# Mutating a nanobody against a helix-turn-helix protein

The target was the helix-turn-helix DNA binding domain protein from Bclasvirinae.

Target sequence: MTITAADEPQVRSAPVQPTERCYGLGELIYAHRTYMGISQRAMAARLEFDRRDYQRIENGRNMCPVGFLTKVTELVDLFDATADALVDQARKAGGVTILIDTDPRWEWERNVAGRAAMFALTAEDQPRITLTSKQNPVDIRSPR

Starting nanobody, numbered sequentially rather than by an antibody scheme: EVQLVESGGGLVQAGGSLRLSCVASGITSSSRDYAWYRQPPGNERDWVATIRTSMRVYADSVKGRFTVSRDNAKNTLYLQMNSLEPEDTATYYCWDEYRKIWGQGTLVTVSS

This is the structural model for those sequences.
């Protein structure tokens, strides 16, 4: 005997951006952060938010401030747009090489470049994106 | 109000090096993305390199030979060009992606 979930009312809606401080958004914020693959430290820095307060919001211990989820979604939108732009540039230029900084402060930038390279590998036309973290030896004396 | 001024171009023999500078004036603290383009004589402007915060992106035609960098204290973008070839002959422009502003350009001529 089976009573399926199809017998229950089903409501699909986009997440509503709260107009007041609220609980209950921690897991959604976690999902946005882990989608980009960055640490809580990098996320807090990118949001210009205190690291420990960010952790408490994500973990559900503190209320999410008004406008916070919007900033989180805007950061993910920028992540995706930047990855798409890198792929487009690789198409236009006949290939690109991206020199990334492996300092933990730059996790967002590193992971955006990685996402672009993954997209390029799976695109029909496979535009060439090469990732490197090593500087050219001639650049050891580059001005600062 | 914001201006970009390139300098450092000139005549150089093949195999040589040049460093181009692009000085941003005016209110520039919000710009994160700068790029170098070049326009060979009689041709369209081609993208060369971009600096985006800590990420540096190069056209494969210049990788390993050109390096883009930035000195935030001086509001200056650099393009170090090594192992220059005659095909690198062009007017080089810097580009502020956020403000959509070009510099005036600096001519680089590479002789055989």
């Amino acid at each position: 005997m089976t009573i399926t979930a199809a017998d229950e009312p089903q409501v699909r809606s986009a997440p509503v951006q709260p107009t007041e401080r609220c609980y209950g958004l921690g897991e959604l914020i976690y999902a946005h952060r882990t989608y980009m693959g960055i640490s809580q430290r990098a996320m807090a820095a990118r949001l210009e938010f205190d690291r420990r307060d960010y952790q408490r919001i994500e973990n559900g211990r503190n209320m999410c401030p008004v406008g916070f989820l919007t900033k989180v979604t805007e950061l993910v939108d920028l992540f995706d747009a930047t990855a798409d732009a890198l792929v487009d540039q690789a198409r236009k230029a006949g290939g690109v090489t991206i020199l990334i900084d492996t300092d933990p402060r730059w996790e967002w930038e590193r992971n955006v470049a990685g996402r672009a390279a993954m997209f390029a590998l799976t695109a029909e036309d496979q535009p060439r994106i090469t990732l490197t973290s090593k500087q050219n030896p001639v650049d050891i004396r580059s001005p600062r | 109000e914001v201006q970009l001024v390139e300098s450092g171009g000139g005549l150089v023999q093949a195999g040589g090096s040049l460093r181009l500078s692009c000085v941003a004036s005016g209110i520039t603290s919000s710009s994160r993305d700068y790029a170098w383009y070049r326009q060979p004589p009689g041709n369209e402007r081609d993208w060369v390199a971009t600096i985006r915060t800590s990420m540096r992106v190069y056209a494969d035609s210049v990788k390993g030979r050109f390096t883009v960098s930035r000195d935030n204290a001086k509001n200056t973008l650099y393009l170090q060009m090594n192992s220059l070839e005659p095909e690198d002959t062009a007017t080089y422009y810097c580009w502020d992606e956020y403000r959509k502003i070009w510099g005036q350009g600096t001519l680089v001529t590479v002789s055989s």

All structures and changes in binding described here were predicted by computation, and none was measured.

## 1. M55->L

With M55->L in CDR2, the nanobody was predicted to bind more weakly than the starting design. The methionine had rested against target L86 and I98, hydrophobic residues from a helix and a strand. Leucine is also hydrophobic, but it is shorter and branched, and may have fitted that surface less well in this setting. The mutant could not be placed reliably on the target, and the starting design remained the parent.

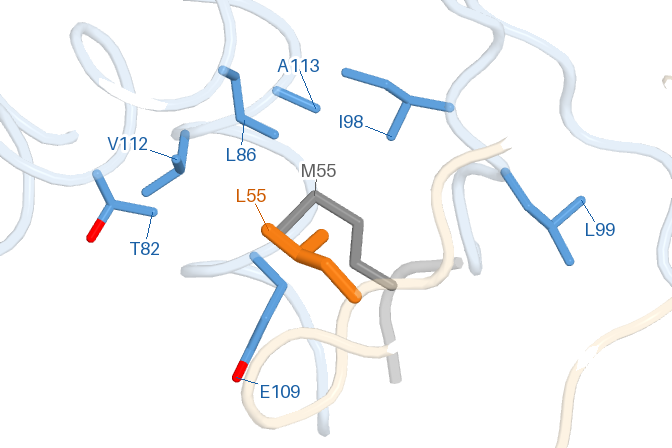
Binder M55->L near target L86, I98 and E109, with the old side chain in gray, the new one in orange and target residues in blue. In every panel, a dashed line is a polar contact in that particular model; a bond that most other predictions lack is treated as absent in the text.

## 2. E97->D

The CDR3 mutation E97->D improved the modelled interface. It kept the negative charge while shortening the side chain by one carbon. Binder position 97 lay near the target's N-terminal residues, but neither acid made a lasting contact there, so direct contacts did not explain the gain. The nanobody did settle into a different position on the target, and this design became the parent.

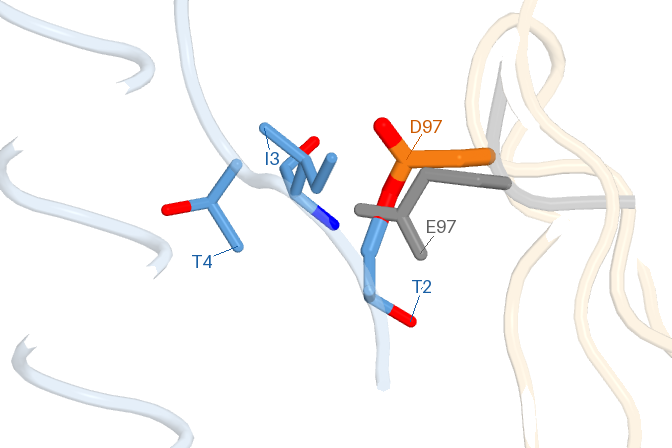
Binder E97->D with target T2, I3 and T4.

## 3. D97->I

After D97->I, predicted binding was much weaker than the parent's. The aspartate had no stable target partner to lose, yet with isoleucine no dependable binding arrangement emerged. A branched hydrocarbon may have been a poor substitute for a small, charged side chain in this part of CDR3. The parent kept D97.

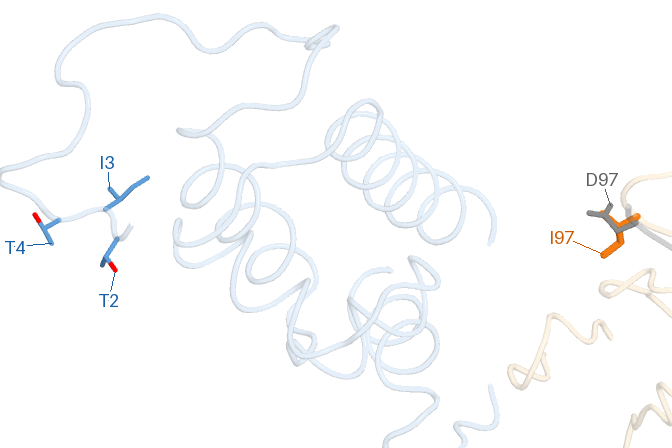
Binder D97->I with target T2, I3 and T4.

## 4. D33->N/S54->K/D97->H

The design D33->N/S54->K/D97->H altered all three CDRs, and the modelled interface deteriorated sharply. Of the original residues, only binder S54 had consistently touched the target, at W106, and the mutant's placement was too uncertain to give new contacts. Removing two acids and adding a lysine made the nanobody more positive, which could have been unfavorable near target R105 and K134. No single mutation could be blamed, and none was kept.

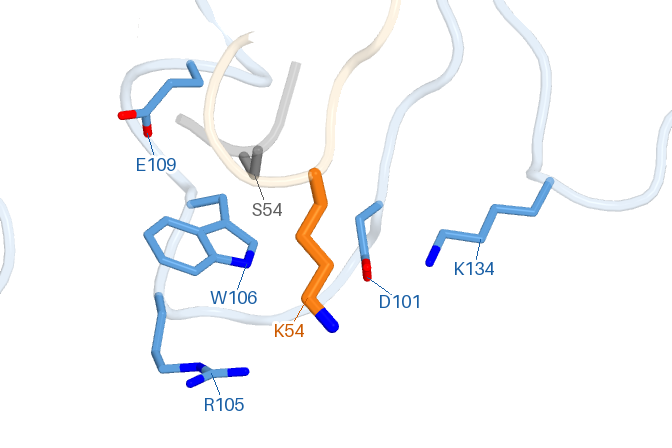
Binder S54->K among target D101, R105, W106, E109 and K134.

## 5. W95->M

W95->M, in CDR3, left predicted binding essentially unchanged. Neither the large aromatic ring nor the flexible methionine was in steady contact with the target, which suggested that this side chain contributed little to the interface at this stage. The parent stayed as it was.

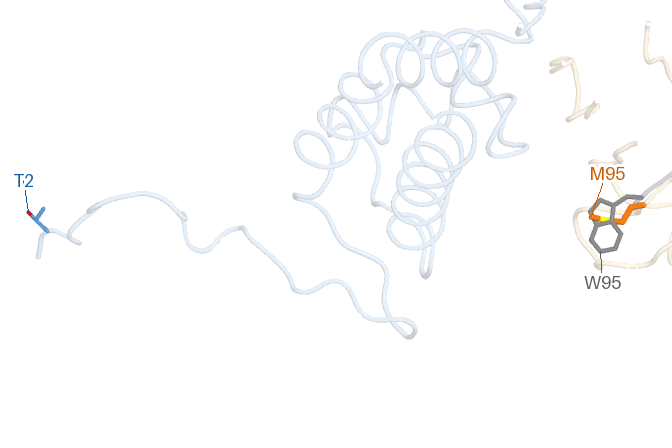
Binder W95->M with target T2.

## 6. W95->F

The design carrying W95->F was predicted to bind about as tightly as the parent. Phenylalanine kept an aromatic ring but, like tryptophan, found no persistent partner on the target. The position appeared to tolerate different large, nonpolar side chains without gaining from them, and binder W95 was retained.

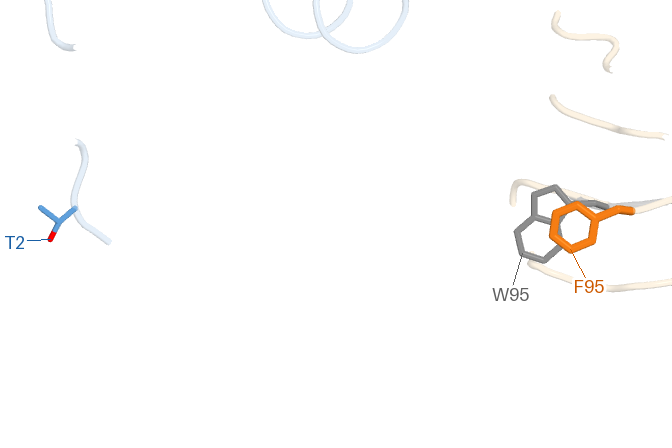
Binder W95->F with target T2.

## 7. R56->L

With R56->L in CDR2, the nanobody was predicted to bind much more tightly. The arginine had formed a main-chain hydrogen bond with target L99 and also leaned against that residue. Leucine preserved both interactions and added contact with target K134. The nanobody shifted, and binder S54 gained a backbone hydrogen bond to the same lysine.

A plausible reading is that removing a positive charge eased the approach to target K134, while leucine suited both target L99 and the hydrocarbon stem of the lysine. This design became the parent, now carrying D97 and L56.

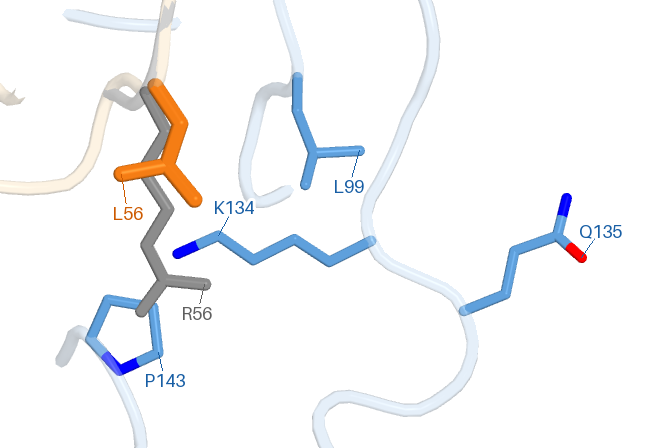
Binder R56->L with target L99, K134, Q135 and P143.

## 8. M55->L

On the new parent, M55->L made the modelled interface deteriorate markedly. Methionine had reached target L86, I98 and E109, whereas leucine touched only E109. The hydrogen bond between binder S54 and target K134 also disappeared. In this arrangement, the longer, unbranched side chain seemed better able to reach the hydrophobic patch, a reminder that a conservative substitution still changes shape. The parent kept M55.

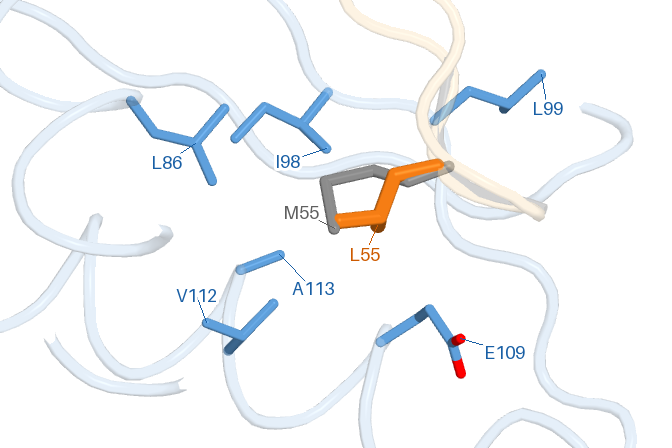
Binder M55->L with target L86, I98, E109 and A113.

## 9. I51->E/L56->H/Y58->R

Much weaker binding was predicted for I51->E/L56->H/Y58->R, all in CDR2. Binder position 51 made no regular target contact before or after. The main-chain hydrogen bonds from binder positions 56 and 58 to target L99 and T97 survived, as such bonds often can when side chains change.

Histidine, however, lost the close packing that leucine had with target L99 and K134, and binder S54 lost its bond to that lysine. This fitted a preference for an aliphatic residue at binder position 56, although the two new charges may also have mattered. The design was set aside.

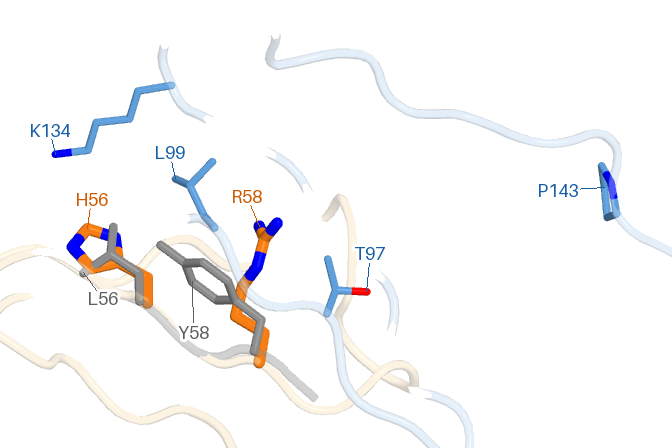
Binder L56->H/Y58->R with target T97, L99, K134 and P143.

## 10. T53->I/S54->L/Y58->L

The modelled interface deteriorated greatly with T53->I/S54->L/Y58->L. In the parent, binder T53 lay against target W106 and E109, binder S54 touched target W106 and bonded to K134, and binder Y58 paired its backbone with target T97. The mutant had no trustworthy placement. Replacing these hydroxyl-bearing CDR2 residues with hydrocarbons may have crowded the turn or removed useful polarity, but their effects could not be separated. The parent was unchanged.

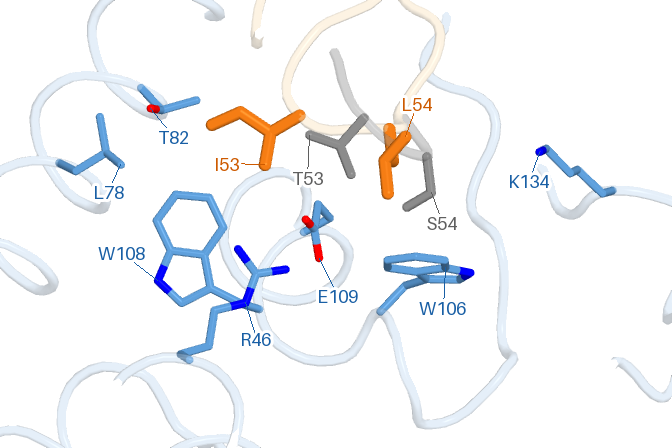
Binder T53->I/S54->L with target residues including T82, W106, E109 and K134.

## 11. D33->T

The CDR1 mutant D33->T was predicted to bind far more weakly. Neither aspartate nor threonine held a contact with the target, so the contacts offered no explanation. An indirect effect of charge or loop shape was possible. The parent kept D33.

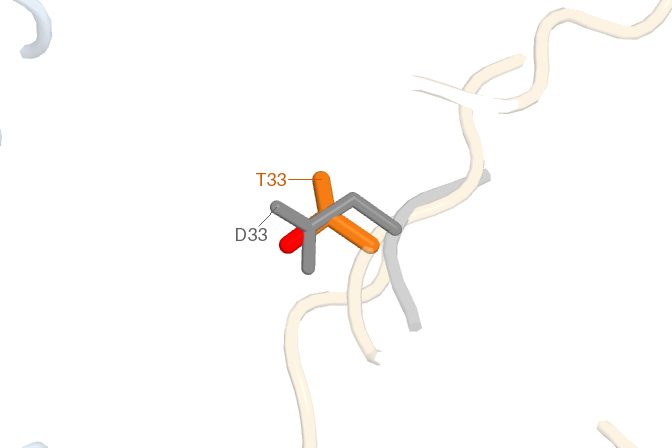
Binder D33->T, with no target residue close enough to be drawn.

## 12. I51->P

I51->P, at the start of CDR2, caused a large deterioration of the modelled interface. Neither residue engaged the target steadily, but nearby binder S54 exchanged its bond to target K134 for a main-chain hydrogen bond with target D101. Proline restricts the backbone and lacks an amide hydrogen, so it may have distorted the segment that presented CDR2 to the target. The mutation was dropped.

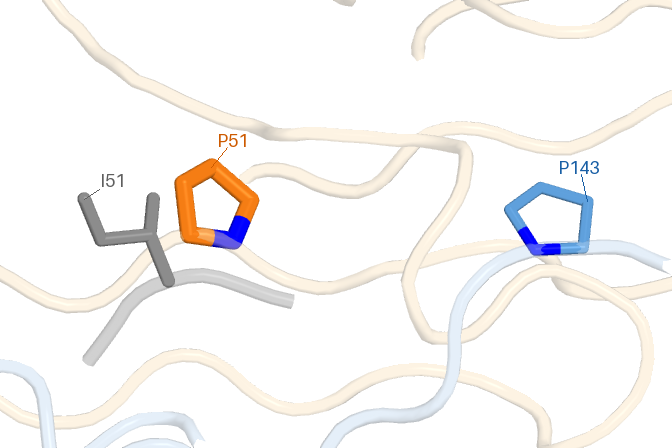
Binder I51->P with target P143.

## 13. M55->R

With M55->R, the nanobody was expected to bind much more weakly. Methionine had been in contact with target L86, I98 and E109, while the arginine mutant could not be positioned with any certainty. Although arginine could in principle pair with target E109, the cost of putting a charge beside the hydrophobic residues probably outweighed that. The parent again kept M55.

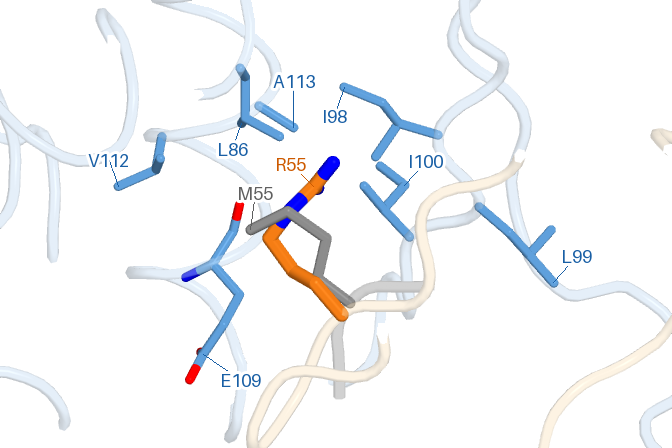
Binder M55->R laid onto the parent's pose, with target L86, I98, I100, E109 and A113.

## 14. A59->Q

A59->Q, in CDR2, made no appreciable difference to predicted binding. Alanine had only grazed target G95, and glutamine brushed both A93 and G95 of the target. Elsewhere, binder M55 gained contact with target A113. These additions apparently brought no net benefit, and the mutation was not carried forward.

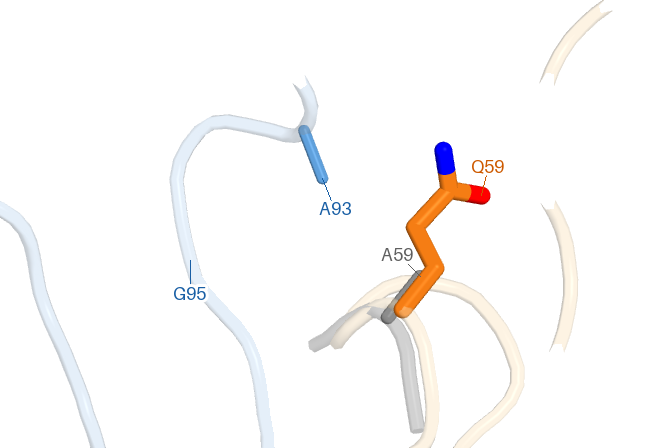
Binder A59->Q with target A93 and G95.

## 15. D33->T/R52->L/M55->L

The combination D33->T/R52->L/M55->L, spanning CDR1 and CDR2, was predicted to bind more tightly than the parent. The nanobody moved on the target, and binder T33 met target T4, where the aspartate had had no partner. Binder R52 had made only glancing contact with target T82, while L52 lightly touched target I3, T82 and E109. Binder L55 gave up target L86, kept I98 and E109, and added I100 and A113. Binder T53 lost contact with target W106 but gained a hydrogen bond to target E109, and the bond from binder S54 to target K134 was lost.

Individually, D33->T and M55->L had each greatly weakened the predicted binding of this same parent. Replacing the long, charged binder R52 may have allowed an arrangement in which both fitted, but R52->L was never tried alone, so the credit belonged to the combination. This design became the parent.

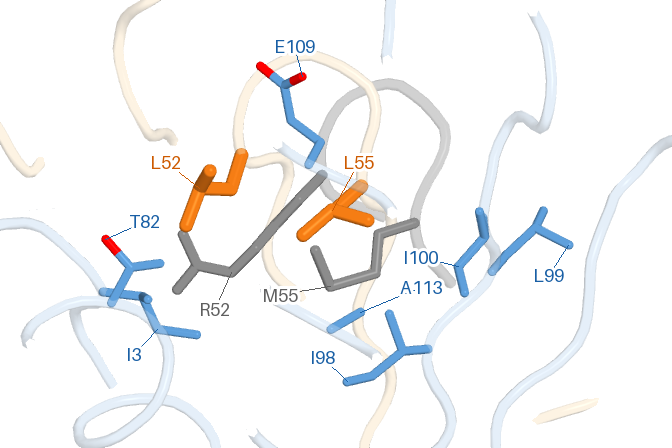
Binder R52->L/M55->L with target I3, T82, I98, I100, E109 and A113.

## 16. V57->L

V57->L, in CDR2, made the modelled interface deteriorate. Leucine touched the same target residues as valine: L86, V96 and I98. However, binder framework residue D60 lost its main-chain hydrogen bond with target G95 and its close contact with target G95 and V96. The extra carbon may have overfilled the site and lifted the neighboring stretch away from the target. Binder V57 was retained.

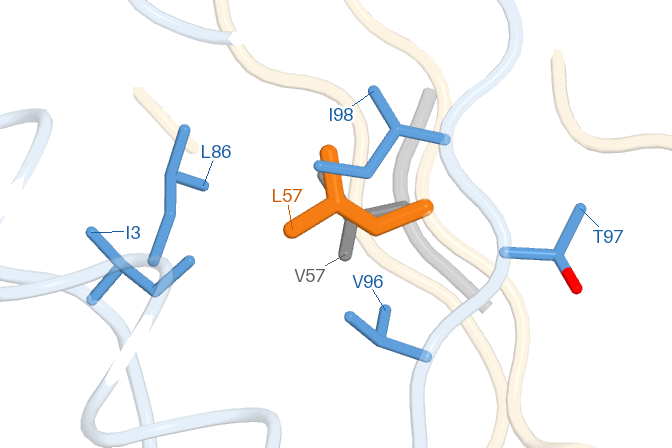
Binder V57->L with target I3, L86, V96, T97 and I98.

## The final design and what the predictions favored

Design 15 was the best overall. It carried D33->T/R52->L/M55->L/R56->L/E97->D and was predicted to bind much more tightly than the starting nanobody, with a confidently modelled interface.

Final sequence: EVQLVESGGGLVQAGGSLRLSCVASGITSSSRTYAWYRQPPGNERDWVATILTSLLVYADSVKGRFTVSRDNAKNTLYLQMNSLEPEDTATYYCWDDYRKIWGQGTLVTVSS

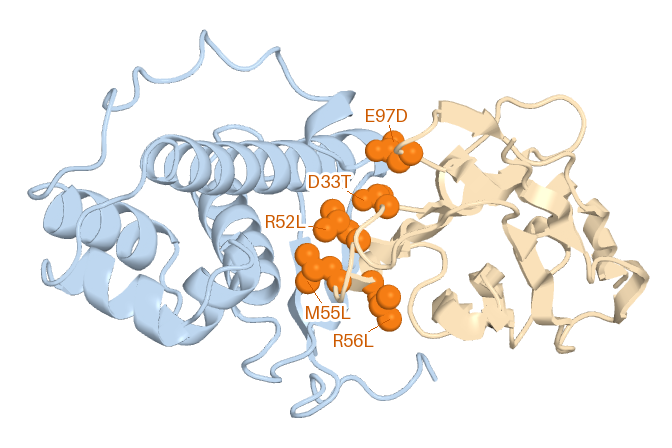
The whole final complex, with the target in pale blue, the binder in pale orange and the side chains that differ from the start as orange spheres.

The predictions favored a binder that laid CDR2 and the adjoining framework along the target's strand, with main-chain hydrogen bonds from binder L56, Y58 and D60 to target L99, T97 and G95, respectively. Hydrophobic side chains of suitable size surrounded this pairing. Binder L56 covered target L99, binder V57 fitted against target L86, V96 and I98, and binder W47 lay over target Q89, A93 and V96. Binder position 55 favored a nonpolar residue facing target I98: methionine in the earlier parents, and leucine only alongside binder T33 and L52.

Around that core, the favored design used polar residues. Small binder T53 and S54 met target E109 and W106, acidic binder D60 formed a salt bridge with target R128, and basic binder K100 formed another with target D7. The target's N-terminus was also held: binder D97 hydrogen-bonded to target T2 and T4, binder Y37 bonded to the backbone of target M1 and T2, and binder T33, T50 and W95 added packing. Several of these binder positions, including 37, 47, 60 and 100, were never mutated, so their roles rested on the modelled structure alone.

The predictions disfavored arginine at binder positions 55 and 56, proline at 51, the larger leucine at 57, and isoleucine in place of the short acid at 97. Designs with a bulky residue at 54 also fared badly, though always with other mutations present. Finally, the preferences at 33 and 55 depended on their neighbors, so a mutation that weakened predicted binding alone could still belong in a favored combination.